Minibinder edits against the SCUBE3 CUB domain

The target was the CUB domain of human signal peptide, CUB and EGF-like domain-containing protein 3 (SCUBE3).

Target sequence: CGGELGEFTGYIESPNYPGNYPAGVECIWNINPPPKRKILIVVPEIFLPSEDECGDVLVMRKNSSPSSITTYETCQTYERPIAFTARSRKLWINFKTSEANSARGFQIPYVTY

Starting binder sequence: GKITFNIKEDKEDGVVKVDFEMENKKASIYFIAENKENLKEVLEDIESHKDPFGQFFYRNILKPLQ

This is the structural model for those sequences.
Amino acid sequence: CGGELGEFTGYIESPNYPGNYPAGVECIWNINPPPKRKILIVVPEIFLPSEDECGDVLVMRKNSSPSSITTYETCQTYERPIAFTARSRKLWINFKTSEANSARGFQIPYVTY
Amino acid sequence: GKITFNIKEDKEDGVVKVDFEMENKKASIYFIAENKENLKEVLEDIESHKDPFGQFFYRNILKPLQ
């Protein structure tokens, strides 16, 4: 899981989607769009364990630095489509799961414009 | 092939519901917008791009939502 993305459109998805993703994994994607293009992200739905500990987390930031601008971060299930524009020209996306519980995860398209 | 949109004011914590129509099909997406000016800019960019952009948006975002 993970990889480098730079096309007009694409998607990120959790391992085994639409089946349950494995425990204890970390996926990293980098979206590096063509010059002068912005990134629109749509999350049609995302299924993560409903736990207080926030054990399985999806985060989208400018880069791997924890202090870089964060576009999106969640550890909860959302079942209605949401959309947002990245707050940076490139995106670093990290999905890290705990050693417990799993869920269906996600398939999240993006479009550059 | 053209995509049109209607903004429905939905005052849920900075989330704006946008109804899209393309030919005889409809889809709704909830945009997370820090302010309405930013959202308008995003929607205008979606509407004003050339045909290939509209097709990518329809195929990869709107169609799967139906």

All structures and binding effects here were computed, not measured, and may be mistaken.

Trial 1 made F57K in the starting binder, the first baseline. F57, in helix 2, had packed against target L40. When the edit was introduced, the predicted complex was far weaker. No reliable pose emerged, probably because a charged lysine suited this hydrophobic contact poorly.

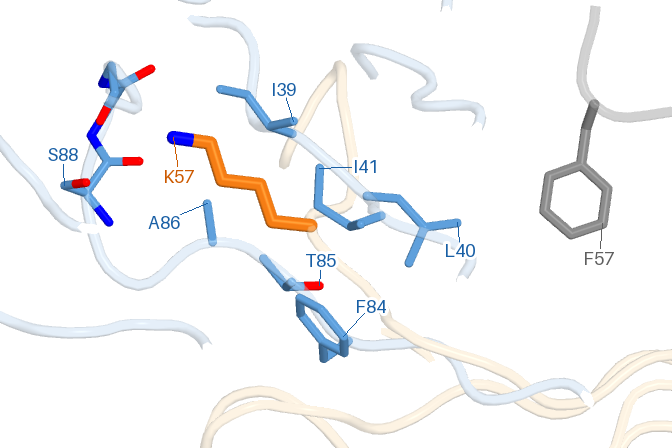
F57K overlaid on the earlier pose near target L40, with the old side chain gray, the new one orange and target residues blue. Here and below, any dashes link polar atoms that lie close in one sampled model; only those that persist from model to model count as bonds in the text.

Trial 2 made L39Q+H49F, in helix 1 and a loop, where neither residue had steadily touched the target. The variant did essentially nothing to predicted binding and was not kept. The pose shifted, F49 packed on target L40 and Y113, and binder E41 and D45 replaced E34 as salt-bridge partners of target R87. Lost packing on target F8 and P44 may have offset the gains.

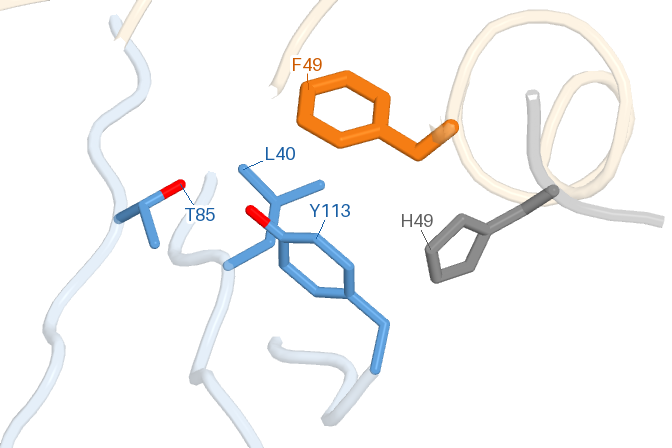
H49F near target L40 and Y113, with the old binder overlaid on the new pose.

Trial 3 made F31W in strand 3, where F31 had rested on target A83. Predicted affinity declined, and the edit was dropped. W31 also reached target L40, but binder F56 lost target F8, suggesting that the larger ring disturbed the fit elsewhere.

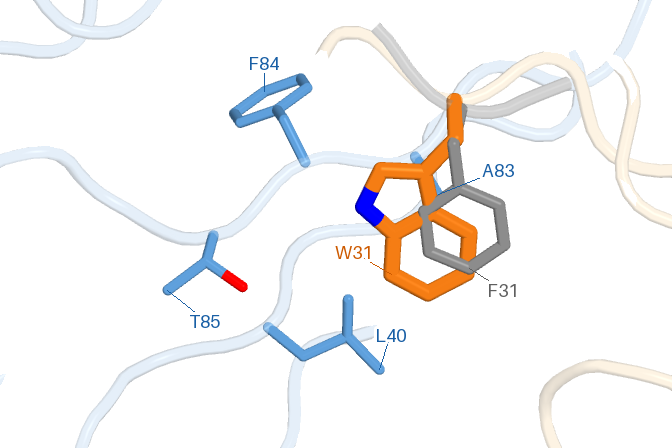
F31W beside target L40 and A83.

Trial 4 made Y30T+H49P. Y30, in strand 3, had packed on target R80 and I82 and formed backbone hydrogen bonds with P81 and A83, while H49 had no steady contact. With these edits, the modelled complex was far weaker. Its pose was uncertain, and lost tyrosine packing or a proline-constrained loop could have contributed.

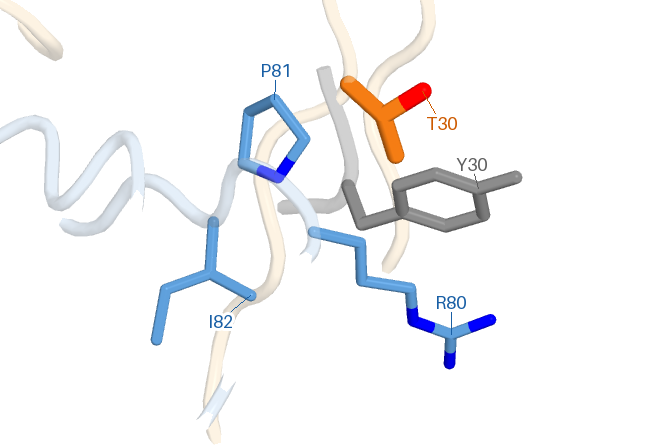
Y30T overlaid on the earlier pose near target R80, P81 and I82.

Trial 5 made V15I+Y30T, pairing the same tyrosine replacement with an edit in strand 2, where V15 had no steady target contact. The variant sharply reduced predicted binding. Again no dependable pose was found. The shared Y30T was a suspect, but neither trial isolated it.

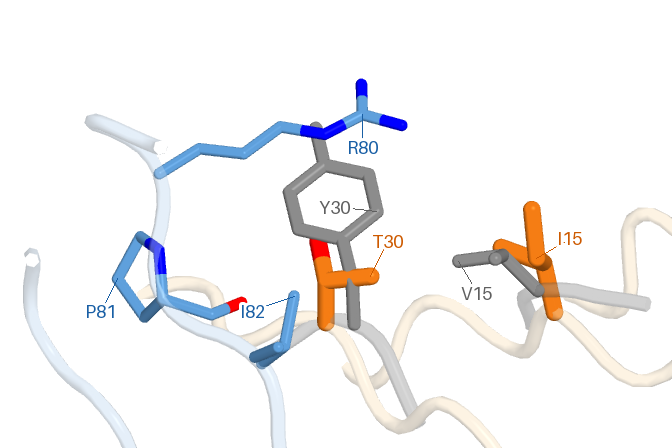
Y30T and V15I overlaid on the earlier pose, with target R80, P81 and I82.

Trial 6 made F31H+V42L. F31 had packed on target A83, and the binder's V42, in helix 1, had grazed target L40, T85 and Y113. Predicted affinity fell steeply. The model could not place the binder with confidence, perhaps because histidine was too polar or leucine too bulky.

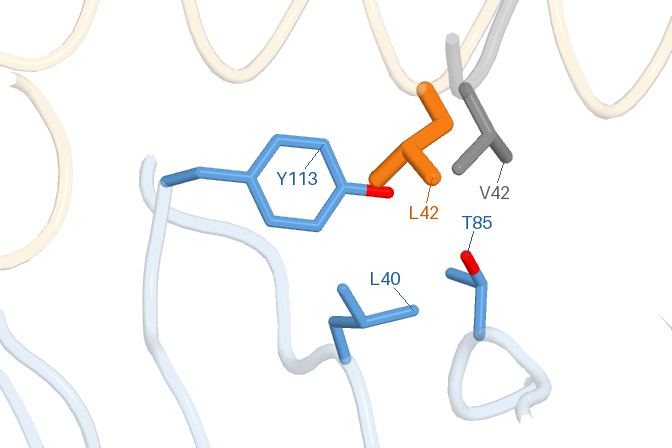
V42L overlaid on the earlier pose near target L40, T85 and Y113.

Trial 7 made I32L+F56M. Loop residue I32 had packed on target F84 and formed a backbone hydrogen bond with A83, while F56, in helix 2, had touched target F8. With both edits, the predicted complex was tighter, and this became the baseline. L32 kept its contacts and added target Y72, M56 touched target F8 and T9, and binder N60 gained a hydrogen bond to T9. Either reshaped hydrophobic side chain may have fitted better.

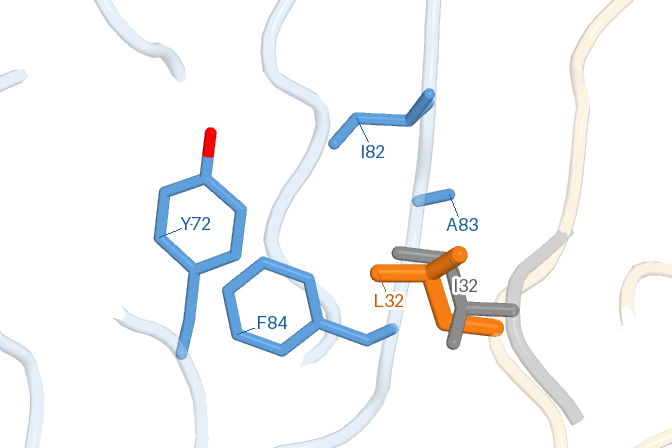
I32L among target Y72, I82, A83 and F84.

Trial 8 made K11E at a loop position with no steady target contact. The variant left predicted binding essentially unchanged and was not kept. E11 also stayed clear of the target, which probably explained why the charge reversal mattered little.

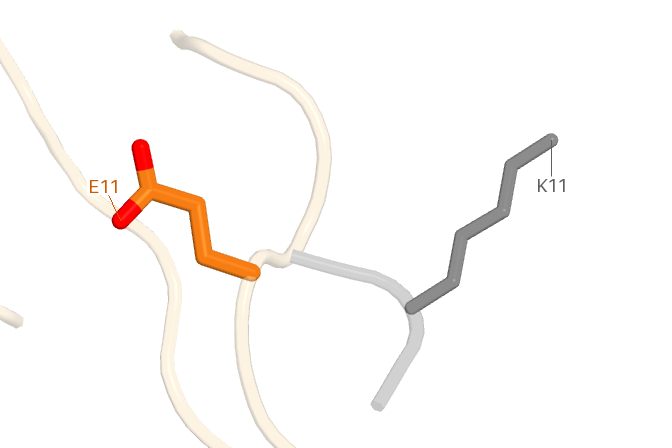
K11E, with the old binder overlaid on the new pose and no target residue close enough to draw.

Trial 9 made Y30T+N38H. Y30 still packed on target R80 and I82, while N38, in helix 1, had no steady contact. Predicted affinity improved, and both edits were carried forward. T30 lost the packing but kept the backbone hydrogen bonds to target P81 and A83, and H38 lightly touched target T85 and Y113. Threonine suits strands, and the tyrosine ring was evidently dispensable here. The contrast with trials 4 and 5 could have reflected the partner edits or the changed baseline.

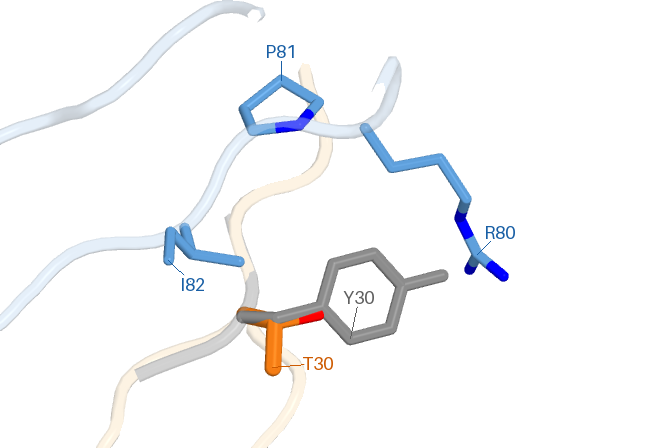
Y30T beside target R80, P81 and I82.

Trial 10 made D13N in a loop, where D13 had no steady target contact. Once it was introduced, the predicted complex was far weaker. No convincing pose remained, and the contacts did not explain why.

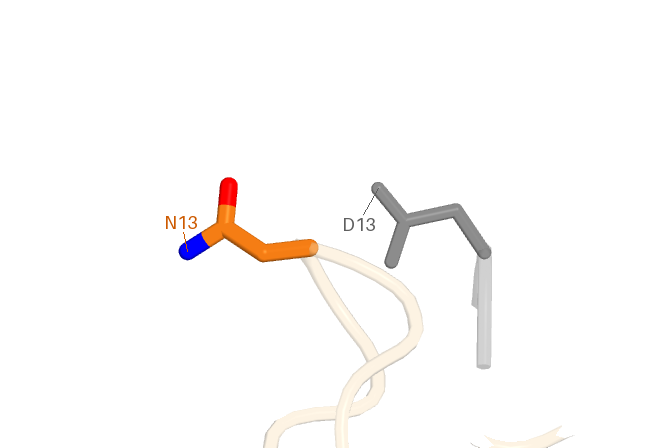
D13N overlaid on the earlier pose, with no target residue close enough to draw.

Trial 11 made E34D+I61F. Loop residue E34 had formed a salt bridge with target R87, and I61, in helix 2, had packed on target V42, P109 and V111. The variant greatly reduced predicted binding. The pose became unreliable, possibly because the shorter aspartate could not reach the arginine or the phenyl ring crowded the hydrophobic patch.

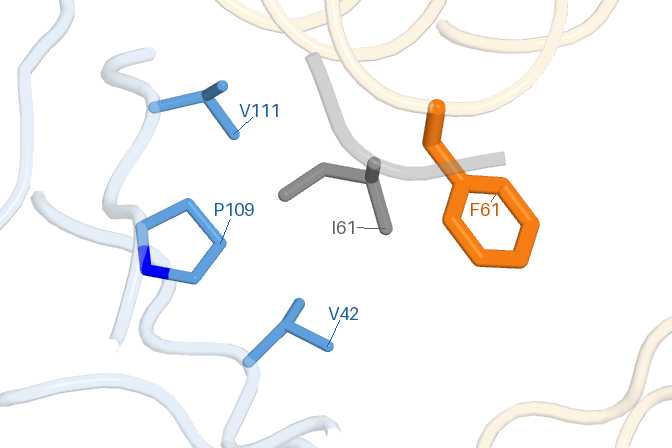
I61F overlaid on the earlier pose near target V42, P109 and V111.

Trial 12 made I29V in strand 3, where I29 had packed on target P81, I82 and A83. Predicted affinity declined sharply. Removing one methylene left no trustworthy pose, suggesting that isoleucine's full length was needed beside the paired backbones.

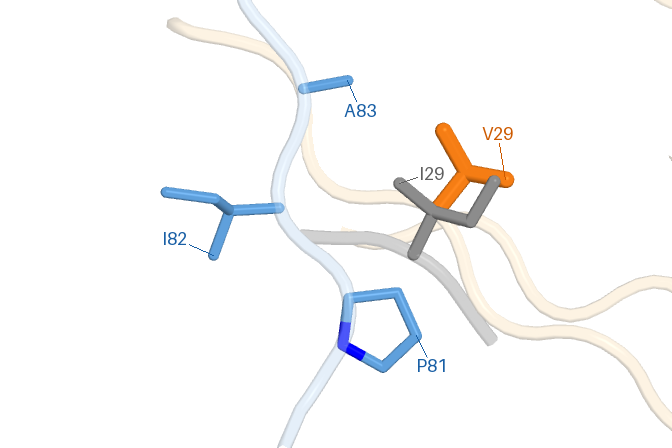
I29V overlaid on the earlier pose near target P81, I82 and A83.

Trial 13 made F53M+F57W in helix 2. F53 had packed on target L40, V111 and Y113, and F57 on L40. With these edits, the modelled complex was much weaker. The binder had no well-defined placement, perhaps from losing one ring or enlarging the other.

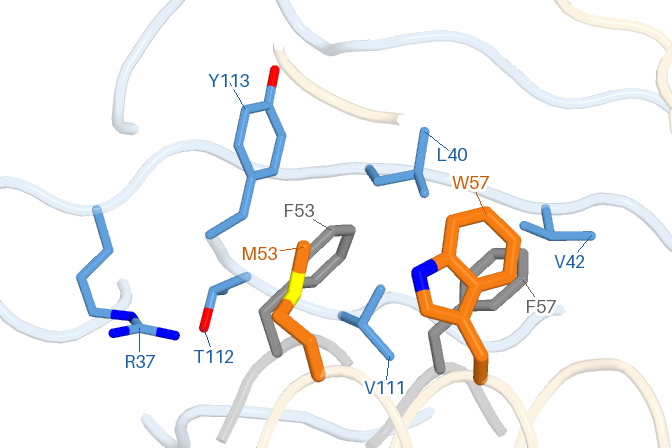
F53M and F57W overlaid on the earlier pose near target L40, V111 and Y113.

Trial 14 made F53M+M56Y, replacing the same phenylalanine along with the methionine that had touched target F8 and T9. The variant cut predicted binding heavily. Its pose was also unresolved. The shared F53M hinted that the ring mattered, although either partner edit could have been harmful too.

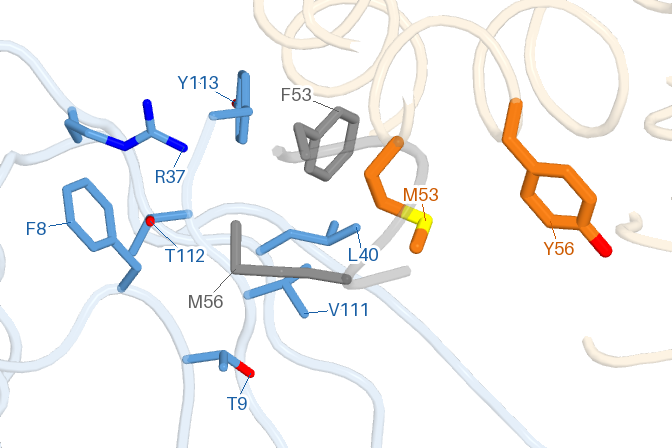
F53M and M56Y overlaid on the earlier pose near target F8, T9, L40, V111 and Y113.

Trial 15 made P52I in helix 2, where P52 had no steady target contact. Predicted affinity rose, and the variant became the baseline. I52 packed on target V111 and Y113, probably covering hydrophobic surface that proline had left unused. The pose shifted, with binder H38 hydrogen-bonding to target T85 and binder L32 packing on target Y72. Binder E34, F53 and M56 lost target R87, V111 and F8, respectively.

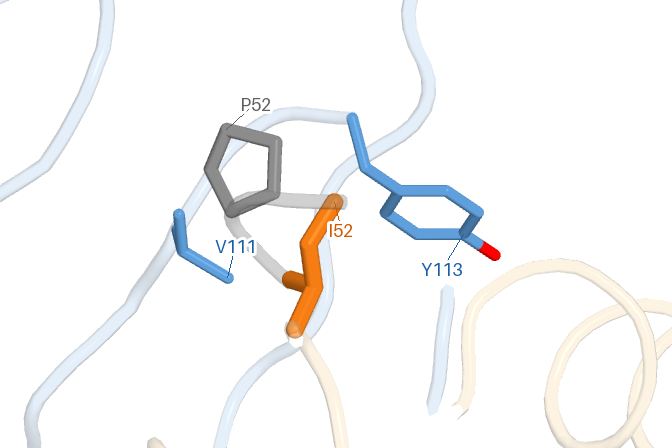
P52I near target V111 and Y113, with the old binder overlaid on the new pose.

Trial 16 made E34Q+H38W. E34 now only brushed target K62, while H38 hydrogen-bonded to target T85, including its backbone. When the pair was introduced, the predicted complex was weaker, and it was dropped. Q34 grazed target T71, and W38 kept the hydrogen bonds while adding packing on target T71 and R87. These contacts did not explain the decline, though lost negative charge or added bulk might have contributed.

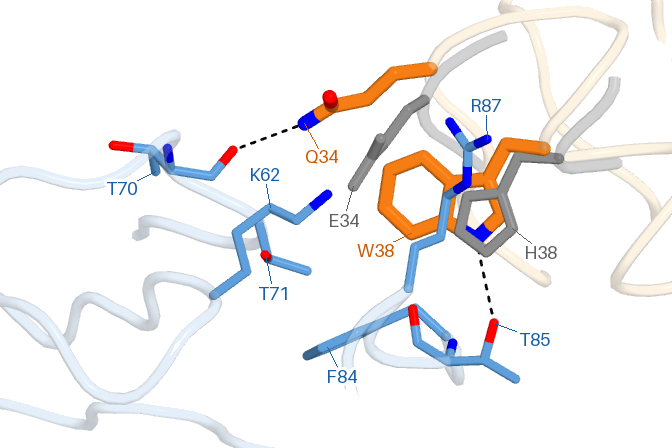
H38W and E34Q near target K62, T71, T85 and R87.

Trial 17 made I61R, where I61 now packed on target V42 and P81. The variant greatly reduced predicted binding. No credible pose was obtained, probably because a long, charged arginine was a poor match for this nonpolar site.

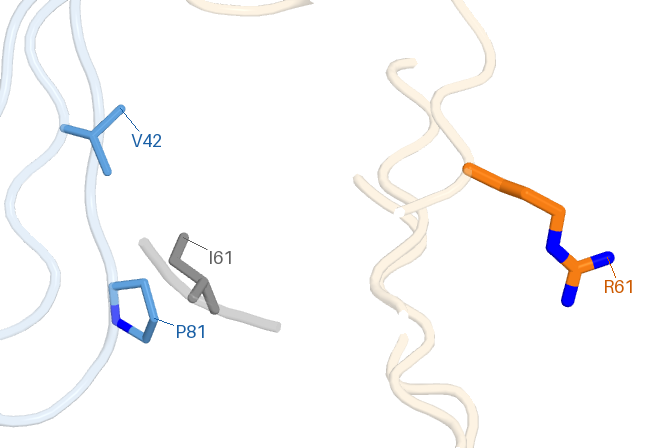
I61R overlaid on the earlier pose near target V42 and P81.

Trial 18 made V42K+H49L. The binder's V42 had lightly touched target T85, and H49 had come to rest on target Y113. Predicted affinity dropped steeply. The placement was uncertain, and either edit could have been responsible. As in trial 6, a larger side chain at binder position 42 may have lacked room.

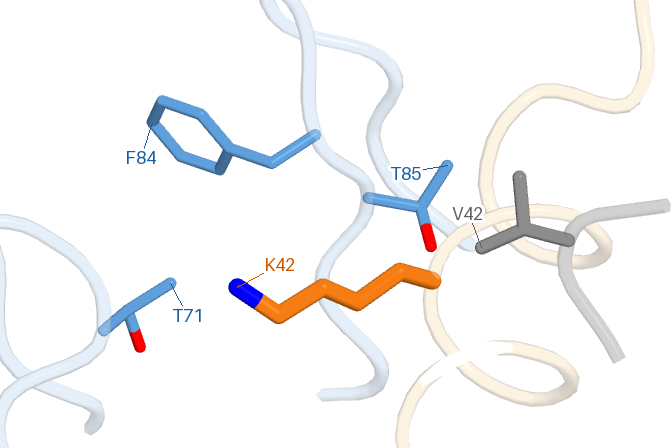
V42K overlaid on the earlier pose near target T71, F84 and T85.

Trial 19 made E23D in a loop, where E23 had no steady target contact. With this edit, the predicted complex was tighter, and it was kept. D23 made no steady contact either, while binder D45 gained packing on target K38 and binder F57 lost target V42. The contacts gave no clear explanation, so any effect was presumably indirect.

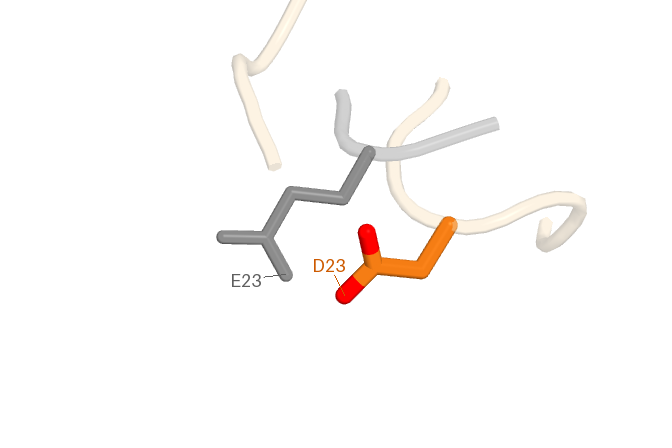
E23D, with no target residue close enough to draw.

The best design overall carried E23D+Y30T+I32L+N38H+P52I+F56M. It had a confidently modelled interface and was predicted to bind far better than the start.

Final binder sequence: GKITFNIKEDKEDGVVKVDFEMDNKKASITFLAENKEHLKEVLEDIESHKDIFGQMFYRNILKPLQ

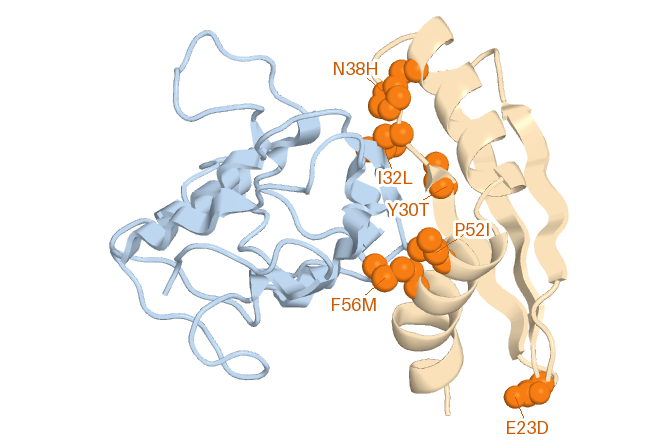
The final complex, with the target pale blue, the binder pale orange and side chains that differ from the start as orange spheres.

The predictions favored a binder strand paired with the target backbone at P81 and A83, using binder positions 30 and 32. Isoleucine was preferred at 29 and phenylalanine at 31, threonine sufficed at 30, and leucine at 32 reached target Y72. They also favored hydrophobic side chains on helix 2, with binder I52, F53, M56 and I61 together covering target L40, V42, P81, P109, V111 and Y113. Polar contacts completed the modelled interface: binder H38 hydrogen-bonded to target T85, acidic E41 paired with target K38 and R87, and D45 with K38.

The predictions argued against positive charge at binder positions 57 and 61, shortening I29, enlarging F31 and, for unclear reasons, replacing D13 with asparagine. Less certainly, since these came only in paired edits, they disfavored replacing F53 and adding bulk at binder positions 42 and 57, or a large ring at 61 or tryptophan at 38.